Interviewer: The target is a NifU family protein from Catenulispora, possibly a single domain of it.

Target sequence: MDGTDEMDRLVEVGERIERVLEGGDPSRPVARDEARDLVRLVTDLYGAGLQRLLALVDEAGALHDALLSRIADDPLVGSLLLVHGLHPDSVERRVAVALEELRPQLERHDVTVEAEVRDDAAVRLRVVGASGCASTSEALVDGVRAAVEAAAPEAVVEVETARADSGTFIPLESLMPGLRPGSAPEAPGRSAADASCCTGPKTPTRNAVPA

Starting minibinder: PEVTEEEKREFLRLLREVYERARKSPDRGLKALRRLREFIKRVKKRAPGSKGGMVRYMQLQLLVAYLVIIFMIIQQ

This is the structural model for those sequences.
């Protein structure tokens, strides 16, 4: 049992806000709309305060690039800046920061992510080397997508996966679990056909006995 | 007890669904967010001694998702 924990309290606050924003009674849409308007107004007021805080720090000569980056890169504070339209970074930089924070897990699975940001409106993610079983690869892709979605809520995120040697290697089986990064060249059949994660090797024909 | 790999995968799936649903409408996002919150509560109850900060990480991502949904609501 945790004692009083600031994170637990913030989650409780979020739950209470959620109930207000949902509105409990669909026959009373005016009350929900009024609650959402109040949230907008309070958000605008706090955003003006936050903007003034940053301006005062900057006027004092204390908002140097390293400090600003630490503030903007914090998951919670950075998201607050986004909500208020005060985040200093482009979509491209926010995506890069989010992917850098995932780097330990990406490296653990021998995966790289290539991001292309188009006009700050679309982010295309190319996940290269997504190996392991299908459920592990799907989870990694889900995590990458979620991190980028959180960092760039104004952009549409598209994700594609690519084999580590795409275009010159095995078809879909190269994405199956059991393909090891840096392992020996792919065998003609499949490395264990990555059991349950993808369609296994093509079923041989009993009547095609070449030798 | 620790957070299991299955719980980590389910967390990521639920988190992805929050953002997918929220892009369709804030109301759908809030429903997905409730499922994520309830899942995190169950994980925390089952693994209260998780020391690696995995539950704290999940809670942080939940708060960020709340903020993203608020962002989408105030943009209307």

How does this design sit?

Designer: Its first helix lies along the target's Ala139 to Ala150, its second faces the acidic Glu15, Glu18 and Glu22, and its third runs from Met7 toward Val83 and Arg40. All structures and binding effects here are computed, not measured.

Interviewer: Mutate the binder's glutamate 20 to leucine and arginine 23 to methionine. Would that outcompete the starting design?

Designer: No, it is predicted to lose badly. Leu20 packs on the target's Asp142, but Met23 gives up a salt bridge to Glu149 and hydrogen bonds to the Pro153 and Ala155 backbone. Neighboring packing loosens too, and either mutation could be responsible.

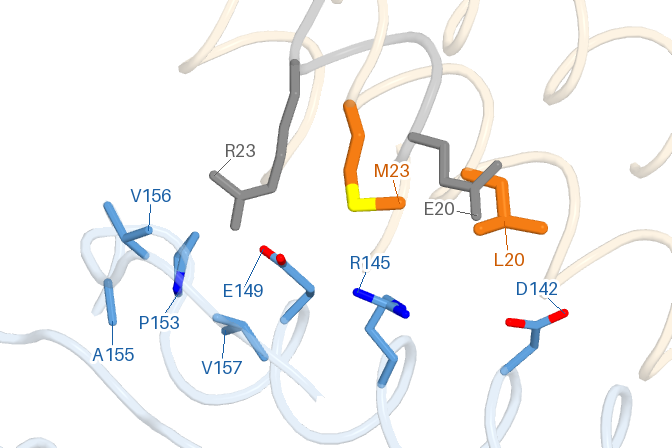
Positions 20 and 23 mutated to leucine and methionine near the target's Asp142 and Glu149, with old side chains gray, new ones orange and target residues blue. Here and below, any dashes link polar atoms that lie close in one sampled model; only those that persist from model to model count as bonds in the text.

Interviewer: Does methionine 72 to tyrosine gain or lose affinity?

Designer: It gains predicted affinity and becomes the current lead. Methionine only grazes the target's Pro153, whereas tyrosine packs against it and hydrogen-bonds to its backbone. A ring with a polar tip seems to suit this loop.

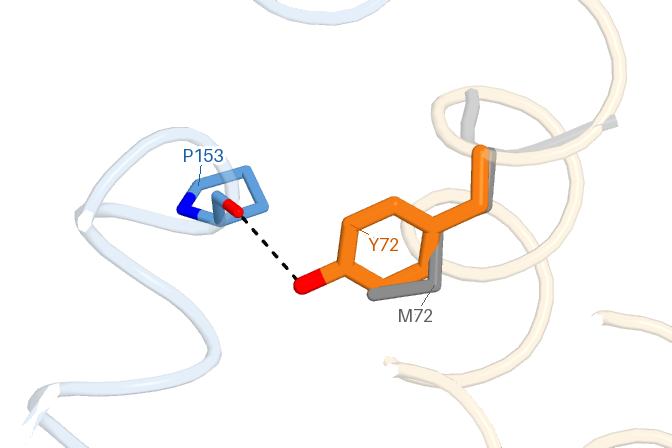
Methionine 72 to tyrosine beside the target's Pro153.

Interviewer: Suppose someone adds tyrosine 66 to leucine and isoleucine 74 to arginine. An upgrade?

Designer: Yes, a predicted upgrade, and both join Tyr72 in the current lead. Leu66 keeps the contact with the target's Ile17 and adds Gly14. Isoleucine 74 packs on Arg40 and Val83; arginine hydrogen-bonds to their backbones and to Thr43, and salt-bridges Asp44. The pair shares the credit.

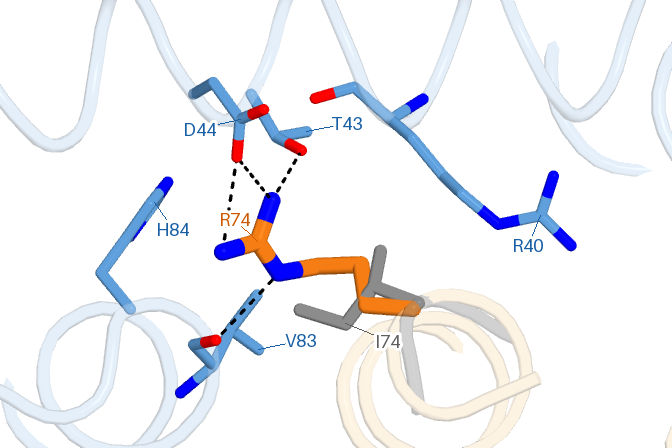
Isoleucine 74 to arginine among the target's Arg40, Thr43, Asp44 and Val83.

Interviewer: Does valine 64 to alanine, with arginine 74 to methionine, improve or spoil binding?

Designer: It tends to spoil predicted binding. Ala64 loses valine's light touch on the target's Pro75, Ser79 and Ala150. Met74 packs on Thr43 but drops arginine's polar bonds. This design alone cannot separate the two.

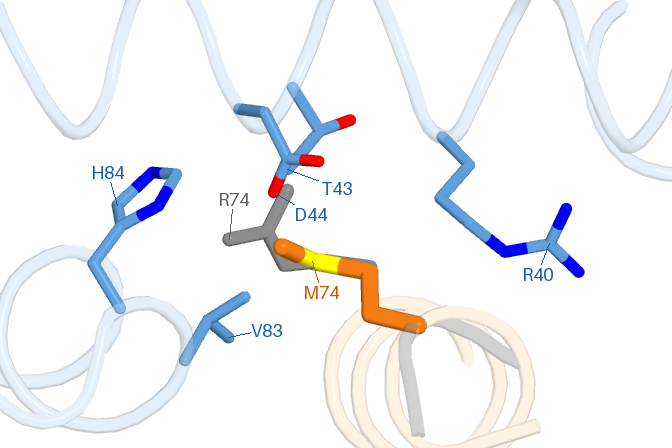
Arginine 74 to methionine near the target's Thr43 and Asp44.

Interviewer: What follows from lysine 41 to arginine plus lysine 51 to asparagine?

Designer: Nothing, by prediction. Either positive residue at 41 pairs with the target's Glu15, and loop position 51 makes no lasting contact either way.

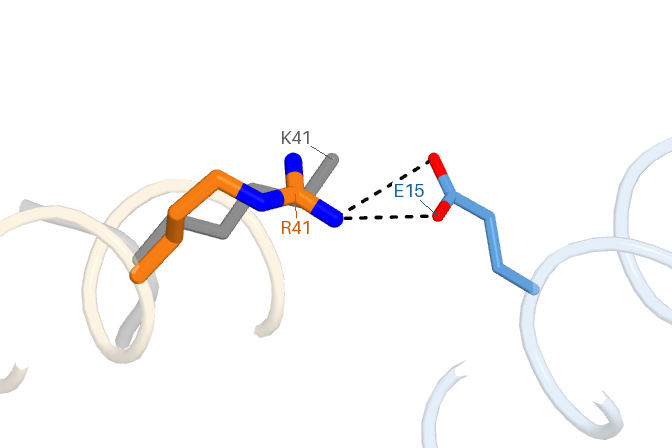
Lysine 41 to arginine opposite the target's Glu15.

Interviewer: Would leucine 12 to tyrosine, with arginine 74 to methionine, outcompete the current lead?

Designer: Plausibly not; they are predicted to be evenly matched. Tyr12 keeps the target's Gly143 but leaves Ala139. Met74 packs on Arg40 and Thr43, perhaps offsetting its lost polar bonds.

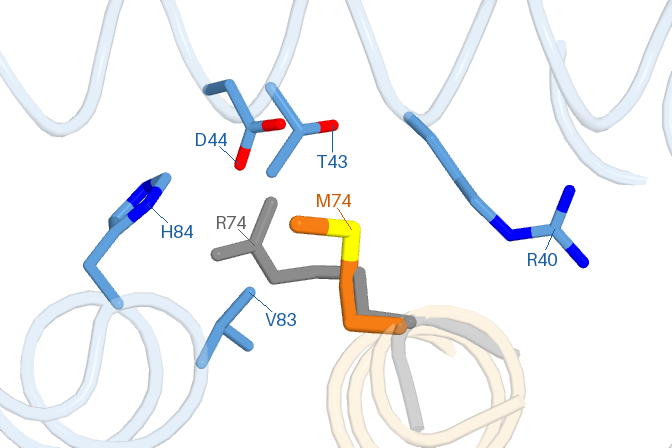
Arginine 74 to methionine near the target's Arg40 and Thr43.

Interviewer: Does arginine 37 to tyrosine gain or lose affinity?

Designer: It loses a great deal of predicted affinity. Arginine salt-bridges the target's Glu18 and hydrogen-bonds to the Val11 backbone. Tyrosine packs on Val11 and hydrogen-bonds to Glu15, but the pose shifts and the binder's Lys41 loses its salt bridge. This acidic patch probably needs the positive charge.

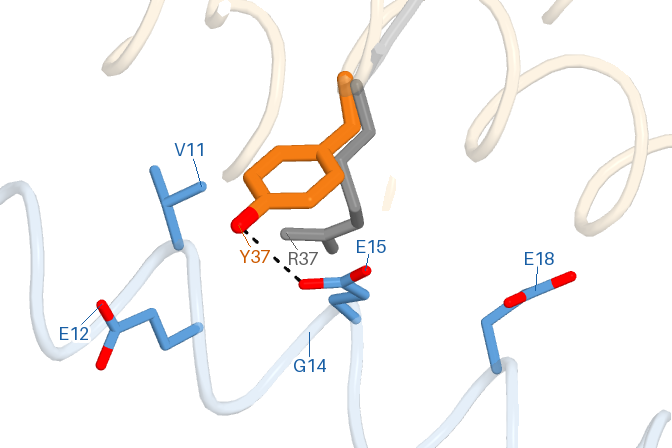
Arginine 37 to tyrosine among the target's Val11, Glu15 and Glu18.

Interviewer: Would isoleucine 70 to phenylalanine be an upgrade?

Designer: No, a predicted downgrade. Isoleucine packs on the target's Leu21, and the ring also reaches Ile17, Val39 and Val83. However, the binder's Leu66 and Leu67 lose Ile17 and Val83 respectively, so the extra bulk may displace its neighbors.

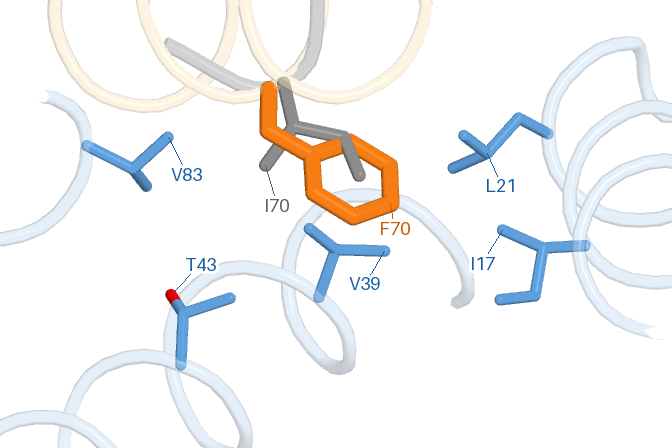
Isoleucine 70 to phenylalanine among the target's Ile17, Leu21, Val39 and Val83.

Interviewer: Does leucine 60 to isoleucine improve or spoil binding?

Designer: Neither, in the prediction. Both pack on the target's Met7 and Pro75, which apparently accept either branching pattern.

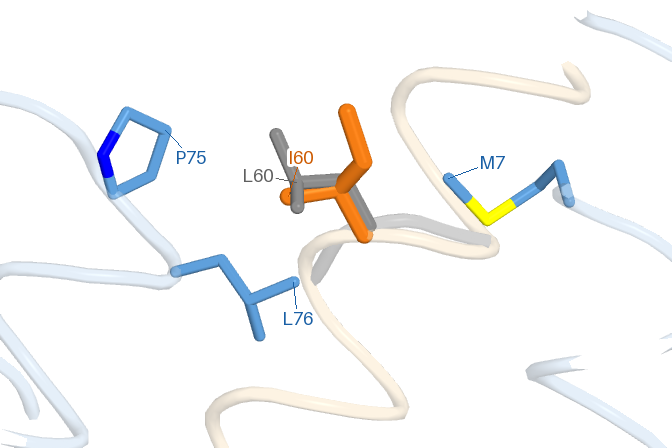
Leucine 60 to isoleucine beside the target's Met7 and Pro75.

Interviewer: A verdict on glutamine 59 to arginine with isoleucine 73 to valine?

Designer: Neutral, as modelled. Position 59 turns its hydrogen bond with the target's Asp8 into a salt bridge, but the binder's Lys44 loses its own, possibly an even trade. Val73 leaves the target's Leu21 while keeping Arg36 and a backbone bond to Arg40.

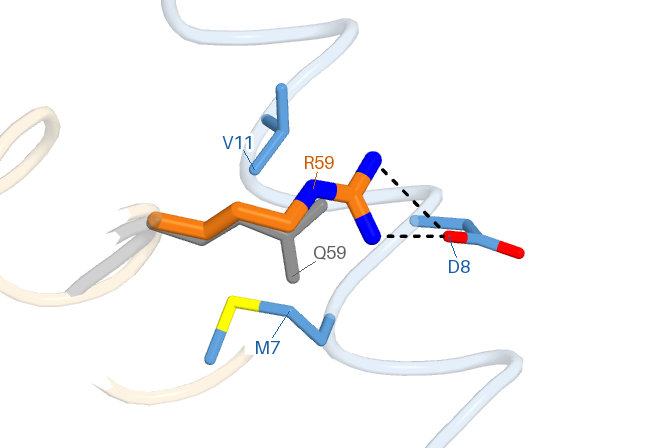
Glutamine 59 to arginine near the target's Met7, Asp8 and Val11.

Interviewer: Would arginine 9 to threonine plus arginine 56 to serine beat the current lead?

Designer: Plausibly not; the prediction is a tie. Thr9 keeps the target's Ala139 but loses Ser135. Ser56 loses a hydrogen bond to Thr4 and only brushes Thr4 and Met7. These contacts look dispensable.

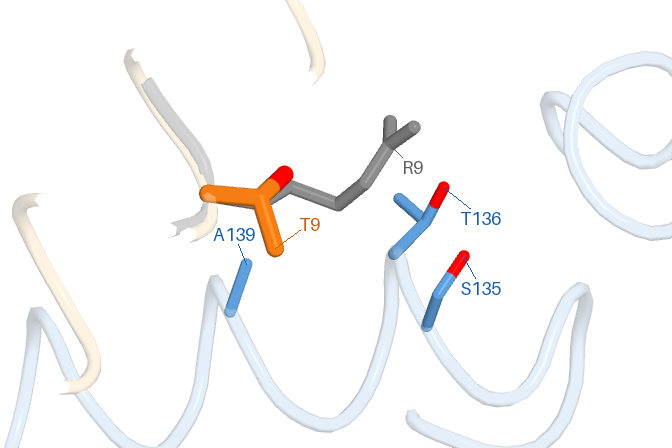
Arginine 9 to threonine near the target's Ser135 and Ala139.

Interviewer: Does arginine 34 to histidine gain or lose affinity?

Designer: Neither; predicted affinity is about the same. The salt bridge to the target's Glu22 goes, while a backbone hydrogen bond with Glu18 stays.

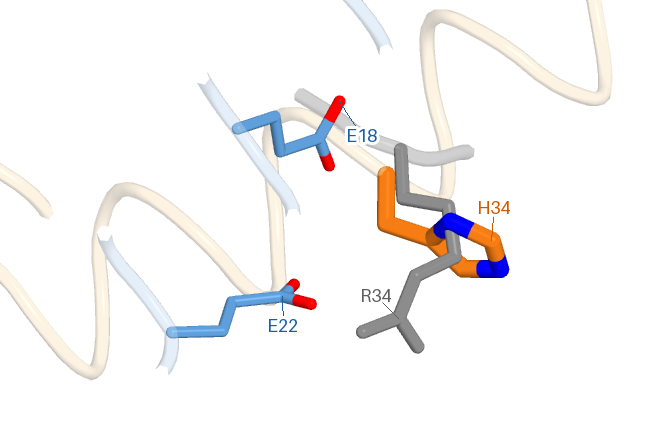
Arginine 34 to histidine near the target's Glu18 and Glu22.

Interviewer: Suppose we swap tyrosine 19 to methionine and lysine 44 to valine. An upgrade?

Designer: More of a predicted wash. Methionine covers the target's Ala146, Glu149 and Ala150 as tyrosine does, suggesting that packing needs no ring here. Val44 gives up the Asp8 salt bridge with no evident net cost.

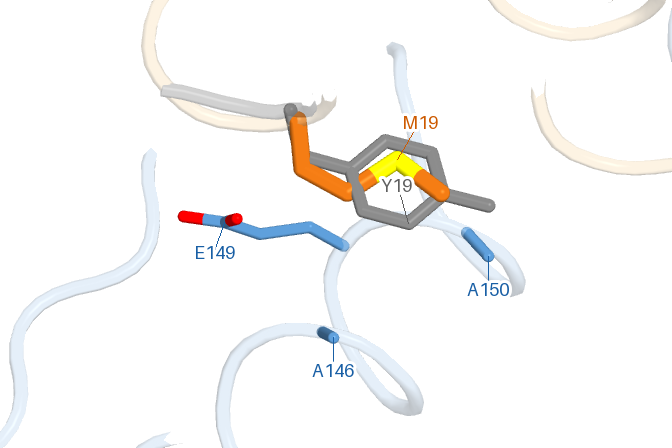
Tyrosine 19 to methionine against the target's Ala146, Glu149 and Ala150.

Interviewer: Does arginine 34 to serine help or harm binding?

Designer: It is predicted to do neither. Like histidine, serine keeps the backbone bond with the target's Glu18 and loses Glu22, so that salt bridge seems optional.

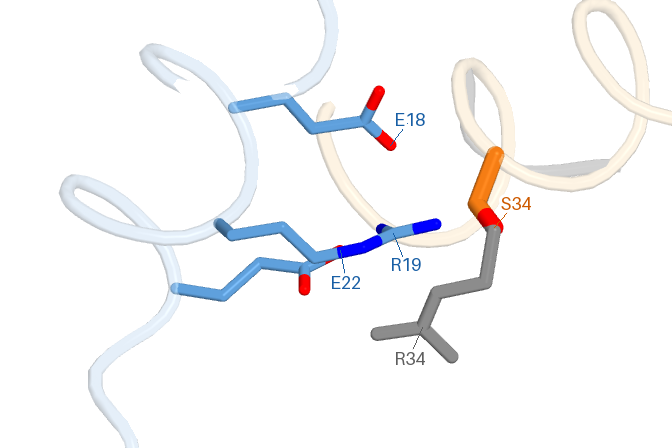
Arginine 34 to serine near the target's Glu18 and Glu22.

Interviewer: And a verdict on arginine 74 to methionine alone?

Designer: Unchanged, by prediction. Packing on the target's Arg40 and Thr43 apparently serves as well as arginine's polar bonds. That points to Ala64 as the likelier cause of the earlier loss when the two are paired.

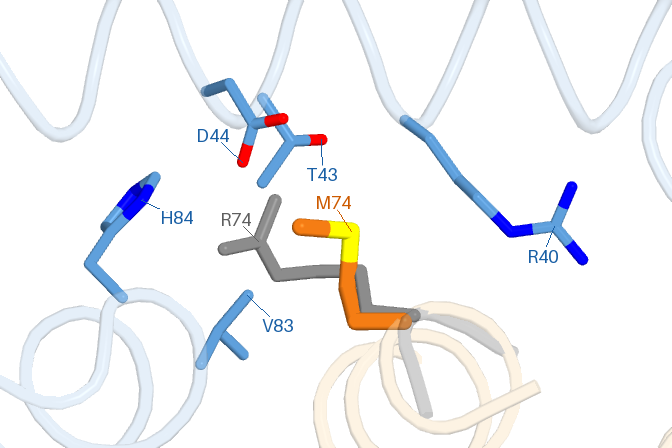
Arginine 74 to methionine beside the target's Arg40, Thr43 and Asp44.

Interviewer: Would arginine 37 to leucine with lysine 44 to tyrosine outcompete the current lead?

Designer: No, it is predicted to lose heavily, with no reliable placement on the target, so its contacts are unknown. Both mutations remove charges that pair with the target, at Glu18 and Asp8. Since valine is tolerated at 44 and tyrosine costly at 37, I suspect mainly the loss of Arg37.

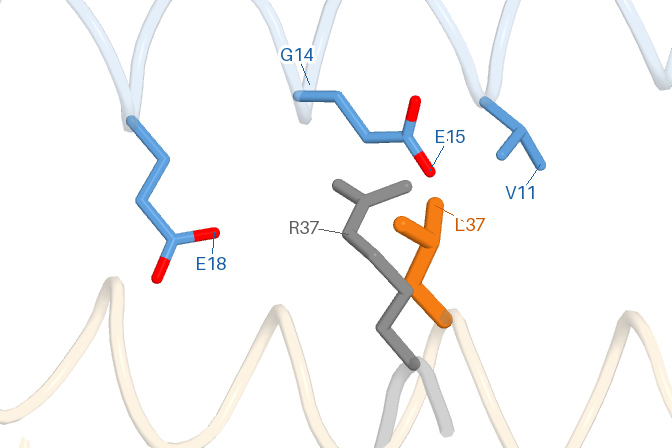
Arginine 37 to leucine with the target's Val11, Glu15 and Glu18.

Interviewer: Does leucine 12 to phenylalanine with arginine 23 to tyrosine gain or lose affinity?

Designer: Neither, as predicted. Phe12 keeps the target's Gly143 and leaves Ala139. Tyr23 trades arginine's salt bridge and hydrogen bonds for packing on Val156. Those bonds therefore look replaceable, and their loss alone does not explain the result for Leu20 with Met23.

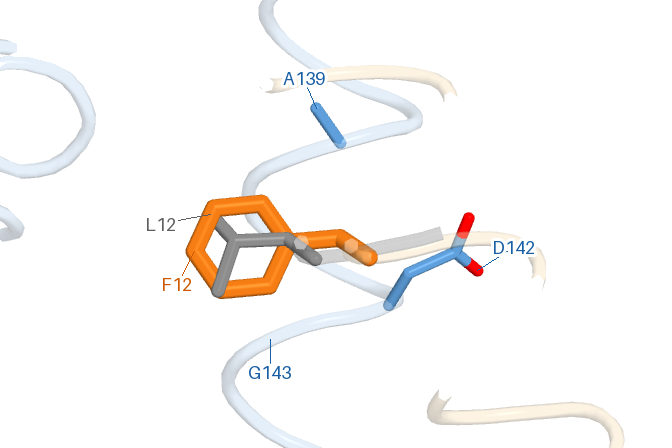
Leucine 12 to phenylalanine near the target's Ala139 and Gly143.

Interviewer: Would aspartate 27 to glutamate with leucine 66 to alanine be an upgrade?

Designer: No, a large predicted downgrade. Aspartate bridges the target's Arg32 and Arg36, but the longer glutamate holds only Arg36. Alanine loses leucine's packing on Gly14 and Ile17, and the binder's Arg37 loses its bond to the Val11 backbone. Either mutation may contribute.

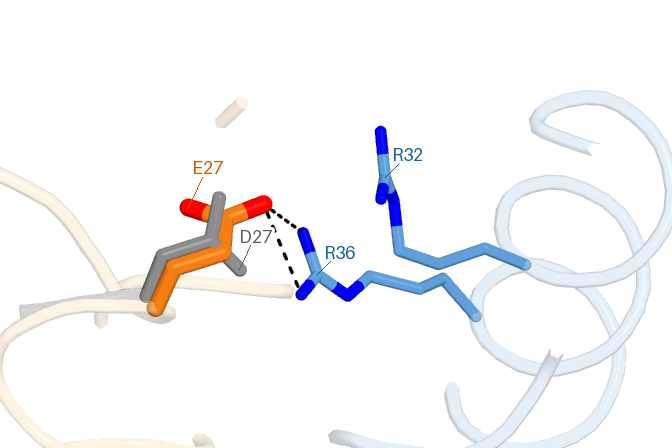
Aspartate 27 to glutamate facing the target's Arg32 and Arg36.

Interviewer: Which design is best overall?

Designer: The one carrying Leu66, Tyr72 and Arg74. It is predicted to bind far better than the start, with a confidently modelled interface.

Final sequence: PEVTEEEKREFLRLLREVYERARKSPDRGLKALRRLREFIKRVKKRAPGSKGGMVRYMQLQLLVALLVIIFYIRQQ

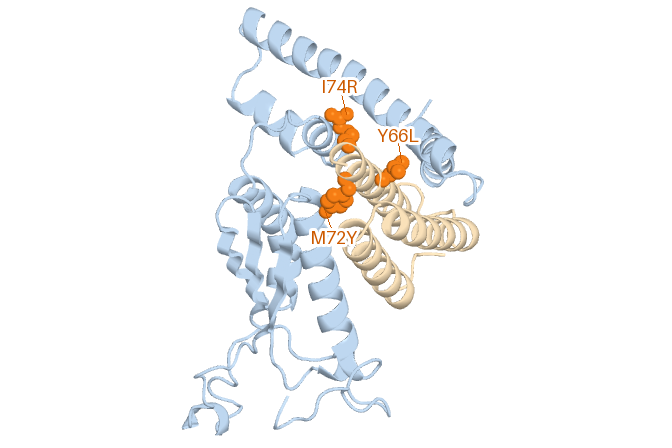
The final complex, with the target pale blue, the binder pale orange and the mutated side chains as orange spheres.

Interviewer: What does this target want from a binder?

Designer: The predictions favor arginine at binder position 37, facing the target's Glu15 and Glu18, and tyrosine at 72 against Pro153. They favor medium aliphatic side chains along the third helix: isoleucine at 70 and, on evidence from paired mutations, valine at 64 and leucine at 66. Position 74 takes arginine or methionine. Aspartate at 27, between the target's arginines, is worth keeping, while binder positions 9, 12, 34 and 56 look permissive.

They argue against uncharged replacements at 37, phenylalanine at 70, combining Leu20 with Met23 and, more tentatively, shrinking 64 or 66 to alanine. Extra contacts at one position may not help if its neighbors lose theirs.